The starting design is a nanobody that rests against an Fe/B12 periplasmic-binding domain-containing protein from Bacillaceae, using both its framework and its three CDR loops.

Target sequence: MWQQLQSLLKRNETASVFIFDRGRRLYVMGYTGLPTSLYHSSGFQPGELVKKIIDAEQGYKEITLDLIPDYAGDRIFLLLPENPLSKLATMELMESPLWHSLPAVKNGHAYLVDAVKWNSSDAFTREKLMGVLPRLLGQSP

Starting nanobody: QVQLVESGGGLVQPGRSLRLSCAASGYTFKELLMAWYRQAPGKQRELVASITRGGSTYYADSVKGRFTISRDNGKNTVYLQMNSLKPEDTAVYYCNVNLGEYWGQGTQVTVSS

Computed backbone of the complex, before any changes:
């Protein structure tokens, strides 16, 4: 599965996962949720700051919007939550100058994904993600 | 599944206009963000313009004032009106839905004397 995807990745490509939750509070995911499927020896790597979250055994960390560039990897997975206030905050981020300044966004390497569907650690969710990743990654020129 | 079909590219002289269209088909969904990206030979792909379902727009500095993005939510179609075209606008233009979730095949725009 990851072996097939490696042709679509550059070596040591980093990814980061962001979610708004509990209203307008922004989180970077660490060792739980979608990252459990993304961070694989043959897959994506955490960036330096995300690695610190993981090494501190944190599932996630709350950050302020201005820190997004520091945590942003080569690829960005932005989770779309169901909570109305958090969903609105997600949409507002996507419209902001900060978001559009990010290299991953400029390069088309930012992905909006459903939090309920994809931000789980279970094997079924991981299998489904592996089925859609080729489409997401392979359609990027 | 979902398919995005771009159209409207071509060869034009500098200063002329083109209108690109992208229709989504195959699947009912609510797209939150539709965008145009472009990629010139030897260069990284770059965001040109985006538009939310509610009509809020973003433009890259290089195209502001010349390009206009619009959408028809009833037809799941996004448009890019490109005016005052310059040789540096030459690229393959790609339609994108929901931050890279779905991409079109691309349509070539060539601006040359």

Numbering is sequential along each chain, with no antibody scheme. In CDR3, the binder's Leu99 nestles among the target's Met94, Trp99, Tyr111 and Leu112. CDR1 touches target Met91, CDR2 meets target Glu95 and His100, and the framework hydrogen-bonds to the target's backbone from Val105 to Gly108. All structures and effects on binding here come from computation, not experiment.

What happens if the binder's leucine 99 goes to valine and tyrosine 102 to tryptophan? The pair is predicted to diminish binding. Leu99 lies in a hydrophobic cluster, and Tyr102 leans on target Arg135. The shorter valine may underfill that cluster, but the variant has no reliable pose, and either mutation could be responsible.

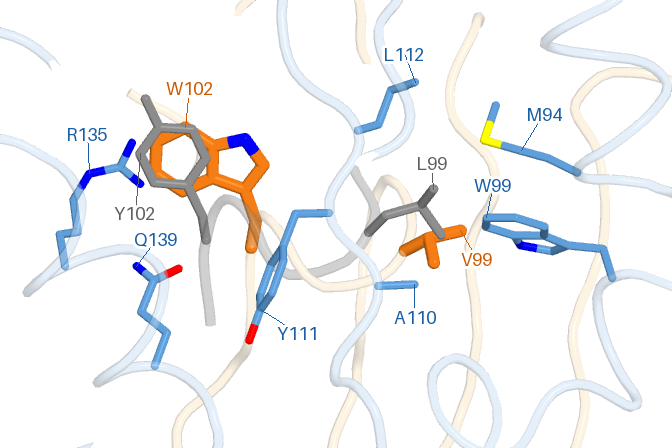
Leucine 99 to valine and tyrosine 102 to tryptophan near target Met94, Trp99 and Arg135, with old side chains gray, new ones orange and target residues blue. In every panel, a dashed line is a polar contact in that particular model; the text follows the consensus of the predictions, so the two can differ.

How does the starting design respond to leucine 32 to tyrosine, tyrosine 58 to arginine and tyrosine 102 to arginine? These mutations are predicted to diminish binding. The original residues touch target Met91, His100 and Arg135, respectively. Their replacements cannot be placed confidently, though an arginine beside Arg135 could suffer charge repulsion.

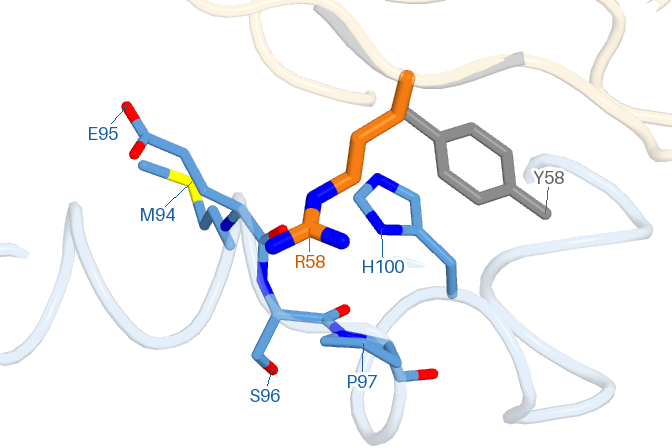
Tyrosine 58 to arginine, overlaid on the earlier pose, near target Glu95 and His100.

What about leucine 32 to aspartate, serine 50 to glutamate and glutamate 101 to tyrosine? Binding is predicted to diminish. Ser50 originally grazes target His100, and Glu101 uses its backbone to hydrogen-bond to target Arg135. The new geometry is uncertain, but a charged aspartate seems a poor substitute for leucine against the target's nonpolar Met91.

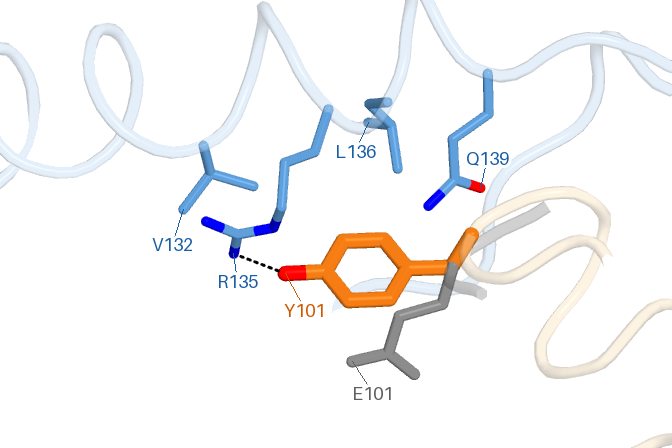
Glutamate 101 to tyrosine near target Val132, Arg135 and Leu136.

Where do serine 50 to arginine, tyrosine 58 to asparagine and leucine 99 to histidine lead? Together they are predicted to diminish binding, and no dependable pose emerges. Plausible costs are a polar histidine in the target's hydrophobic cluster and the loss of the ring that lies against target His100.

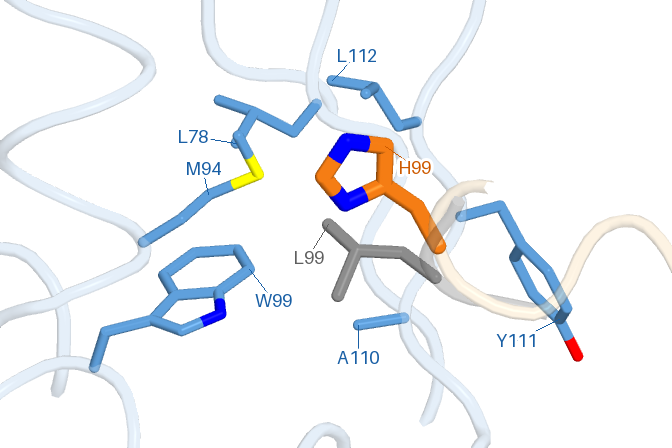
Leucine 99 to histidine, overlaid on the earlier pose, among target Met94, Trp99 and Leu112.

What follows from serine 50 to alanine, threonine 52 to isoleucine and tyrosine 58 to valine? This set is also predicted to diminish binding. The binder's Thr52 hydrogen-bonds to target Glu95, which an isoleucine side chain cannot do, and valine may fall short of target His100. Without a trustworthy pose, both explanations are tentative.

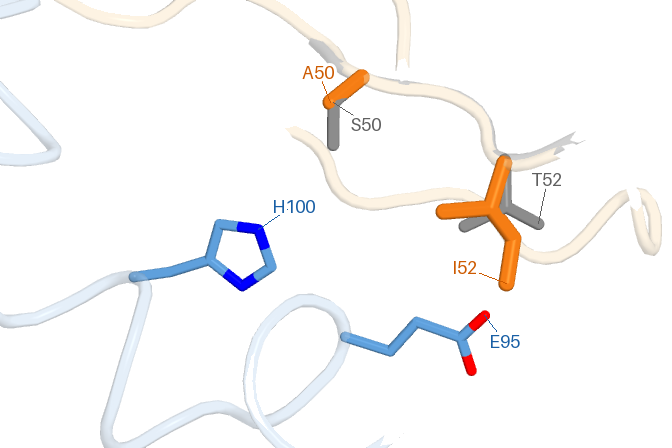
Threonine 52 to isoleucine and serine 50 to alanine, overlaid on the earlier pose, near target Glu95 and His100.

How do leucine 32 to serine, serine 56 to isoleucine and tyrosine 58 to methionine fare? They are predicted to diminish binding, so the starting design remains the running best. The old side chains rest on target Met91, Glu95 and His100. Some of that packing may be lost, although the model cannot settle where this variant sits.

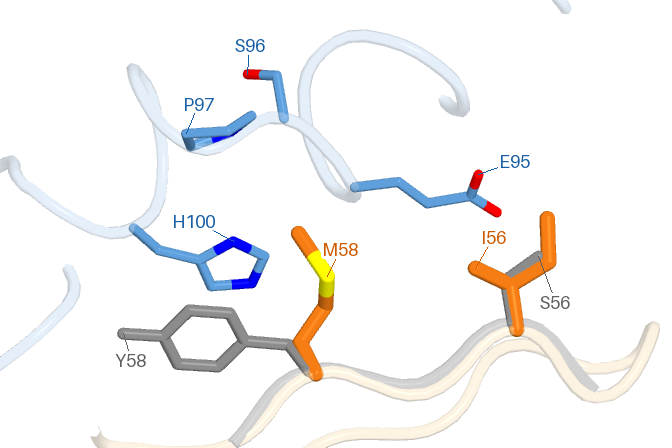
Tyrosine 58 to methionine and serine 56 to isoleucine, overlaid on the earlier pose, near target Glu95 and His100.

What comes of glycine 54 to asparagine with glutamate 101 to leucine? The pair is predicted to boost binding, and this variant becomes the running best. Leu101 keeps the backbone hydrogen bond to target Arg135 and adds packing against target Val113 and Leu136, while the binder's Leu99 gains target Ala110. Asn54 only brushes target Glu95. Matching a nonpolar side chain to a nonpolar surface probably helps, though neither mutation is tested alone.

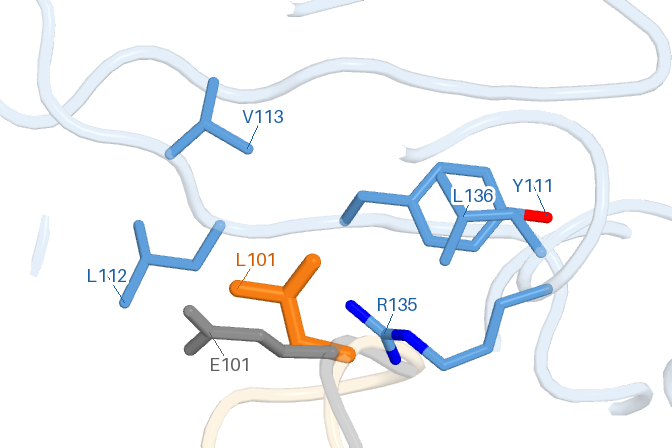
Glutamate 101 to leucine beside target Val113, Arg135 and Leu136.

On this new background, what do tyrosine 58 to leucine, asparagine 98 to glutamine and tyrosine 102 to arginine do? They are predicted to diminish binding sharply. Beforehand, Tyr58 lies against target His100, while Asn98 and Tyr102 skim target Leu112 and Arg135. The variant's placement is unresolved, but losing both aromatic rings and adding positive charge near Arg135 may contribute.

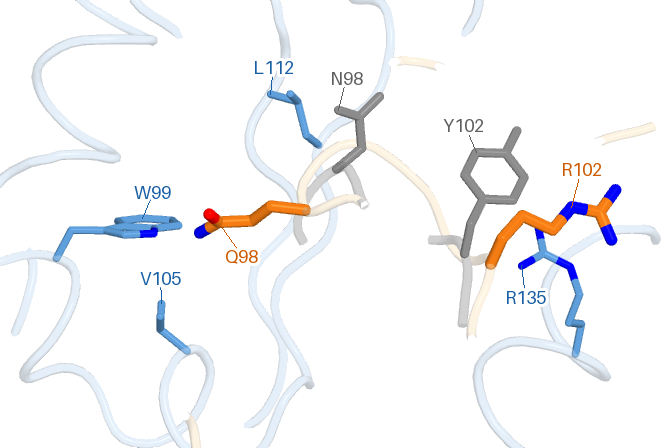
Asparagine 98 to glutamine and tyrosine 102 to arginine, overlaid on the earlier pose, near target Leu112 and Arg135.

What is the effect of arginine 53 to serine, serine 56 to glycine, glycine 100 to serine and leucine 101 to glutamine? Predicted binding diminishes greatly. Arg53 and Gly100 make only glancing contacts, whereas Ser56 rests on target Glu95 and Leu101 on target Val113 and Leu136. Glycine and polar glutamine could weaken that packing, but there is no firm pose to check.

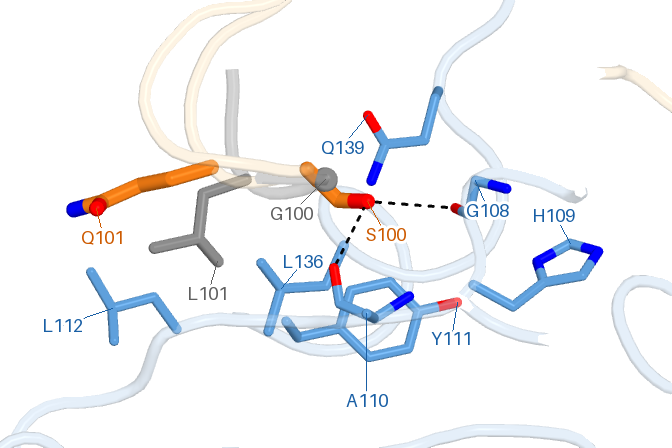
Leucine 101 to glutamine and glycine 100 to serine near target Ala110, Tyr111 and Leu136.

What if phenylalanine 29 goes to serine, leucine 33 to isoleucine and serine 56 to arginine? The combination is predicted to boost binding, and all three mutations are carried forward. Arg56 adds a salt bridge to target Glu95, and Ile33 packs against target Met94, which leucine only grazed. The binder's Leu32 also gains contact with target Leu80 and Leu112, while position 29 has no stable contact before or after. Charge pairing and closer packing may share the credit.

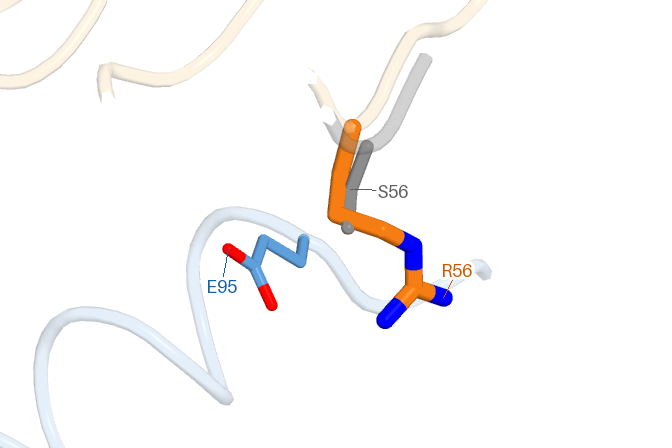
Serine 56 to arginine beside target Glu95.

How does the running best take isoleucine 33 to phenylalanine, tyrosine 58 to histidine and leucine 99 to lysine? These are predicted to diminish binding severely. Ile33 and Leu99 both press on target Met94, and Tyr58 on target His100. The new contacts are unknown, but phenylalanine might crowd the site, and burying lysine's charge would probably be costly.

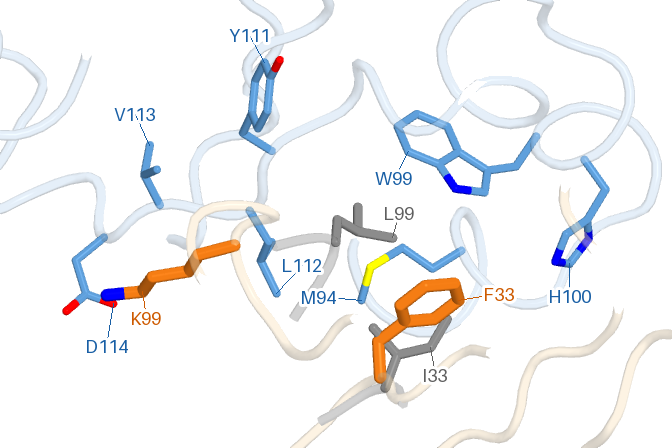
Leucine 99 to lysine and isoleucine 33 to phenylalanine, overlaid on the earlier pose, near target Met94, Trp99 and Leu112.

What results from lysine 30 to aspartate, glutamate 31 to isoleucine, arginine 53 to serine and glycine 55 to aspartate? The set is predicted to boost binding and joins the running best. None of the old residues holds a steady contact, and among the new ones only Ser53 brushes the target, at Met91. Elsewhere, the binder's Asn54 gains a hydrogen bond to target Glu95 and its Leu99 a backbone hydrogen bond to target Leu112, while its Leu32 and Asn98 lose packing on that leucine. The benefit may be indirect, as the contacts do not clearly explain it.

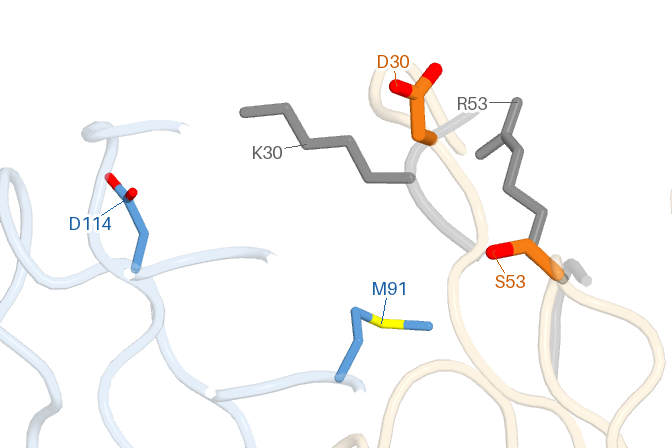
Arginine 53 to serine and lysine 30 to aspartate with target Met91 and Asp114.

What about leucine 32 to glycine, arginine 56 to proline, tyrosine 58 to histidine and tyrosine 102 to glycine? Binding is predicted to diminish steeply. The glycines hardly reach the target where Leu32 packed against Leu80 and Met91, and Tyr102 against Arg135. The binder's Leu99 also loses its backbone hydrogen bond, and its Leu101 slips off target Leu136. Pro56 still touches target Glu95 and His58 gains a hydrogen bond to target His100, apparently too little to compensate.

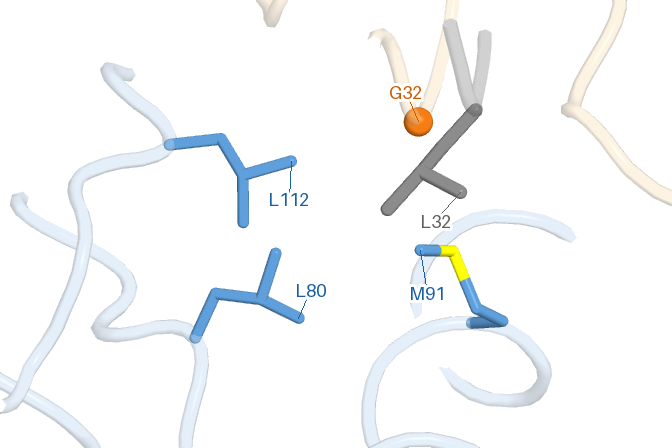
Leucine 32 to glycine near target Leu80, Met91 and Leu112.

How do asparagine 54 to aspartate and glycine 100 to tryptophan play out? They are predicted to diminish binding by a wide margin. Asn54 hydrogen-bonds to target Glu95, whereas Asp54 puts a like charge beside it, suggesting repulsion. Gly100 lightly touches target Tyr111, but the bulky tryptophan finds no lasting contact and may disturb CDR3.

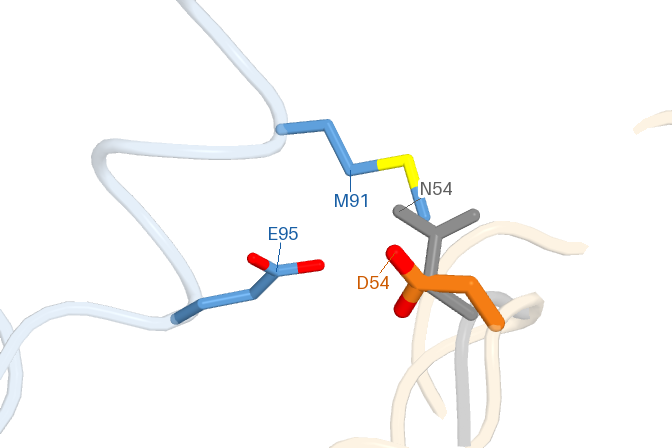
Asparagine 54 to aspartate near target Met91 and Glu95.

What happens with serine 53 to isoleucine and asparagine 54 to serine? Predicted binding is essentially unchanged, and the running best stays. Position 53 still grazes target Met91, Ser54 lacks the hydrogen bond to target Glu95, and the binder's Trp103 gains contact with target Gly108. That bond therefore seems dispensable, or its loss is offset.

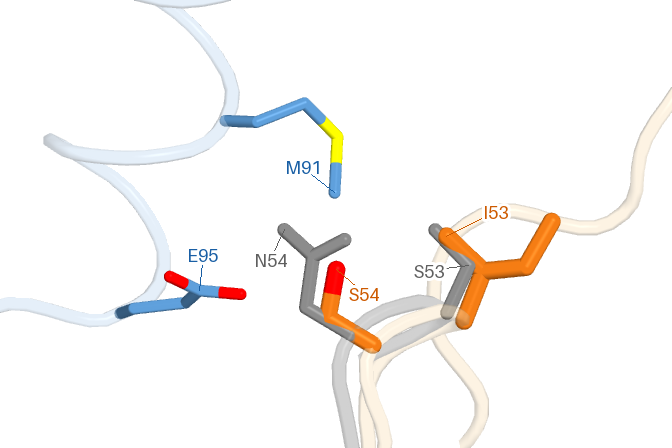
Asparagine 54 to serine and serine 53 to isoleucine near target Met91 and Glu95.

The best design overall carries Ser29, Asp30, Ile31, Ile33, Ser53, Asn54, Asp55, Arg56 and Leu101. Together these are predicted to boost binding greatly over the start, with a confidently modelled interface.

Final sequence: QVQLVESGGGLVQPGRSLRLSCAASGYTSDILIMAWYRQAPGKQRELVASITSNDRTYYADSVKGRFTISRDNGKNTVYLQMNSLKPEDTAVYYCNVNLGLYWGQGTQVTVSS

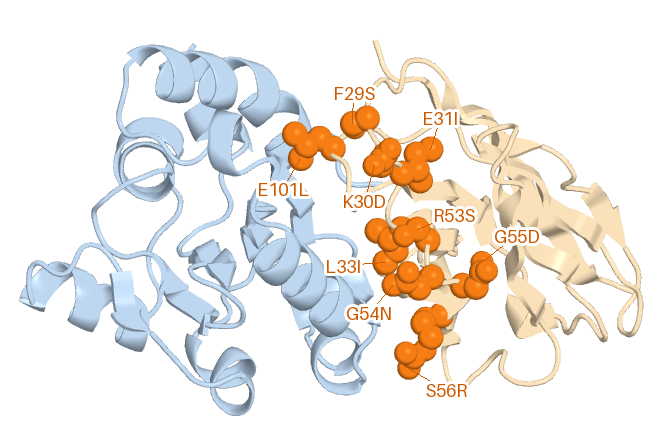
The final complex, with the target pale blue, the binder pale orange and side chains that differ from the start as orange spheres.

For this target, the predictions favor medium-sized hydrophobic side chains at four binder positions: Leu99 against target Met94, Tyr111 and Leu112; Leu101 against target Tyr111, Val132 and Leu136; Leu32 against target Leu80 and Met91; and Ile33 against target Met94. Around target Glu95, they favor hydrogen-bond donors or positive charge, supplied by the binder's Thr52, Asn54 and Arg56. They also favor keeping Tyr58 on target His100 and Tyr102 on target Arg135, while framework Tyr37 and Leu47, never varied, hold the target's backbone. The things to avoid appear to be polar or charged residues at binder positions 99 and 101, small ones at 32, negative charge at 54 and bulk at 100. Because every variant combines mutations, each of these preferences remains an inference.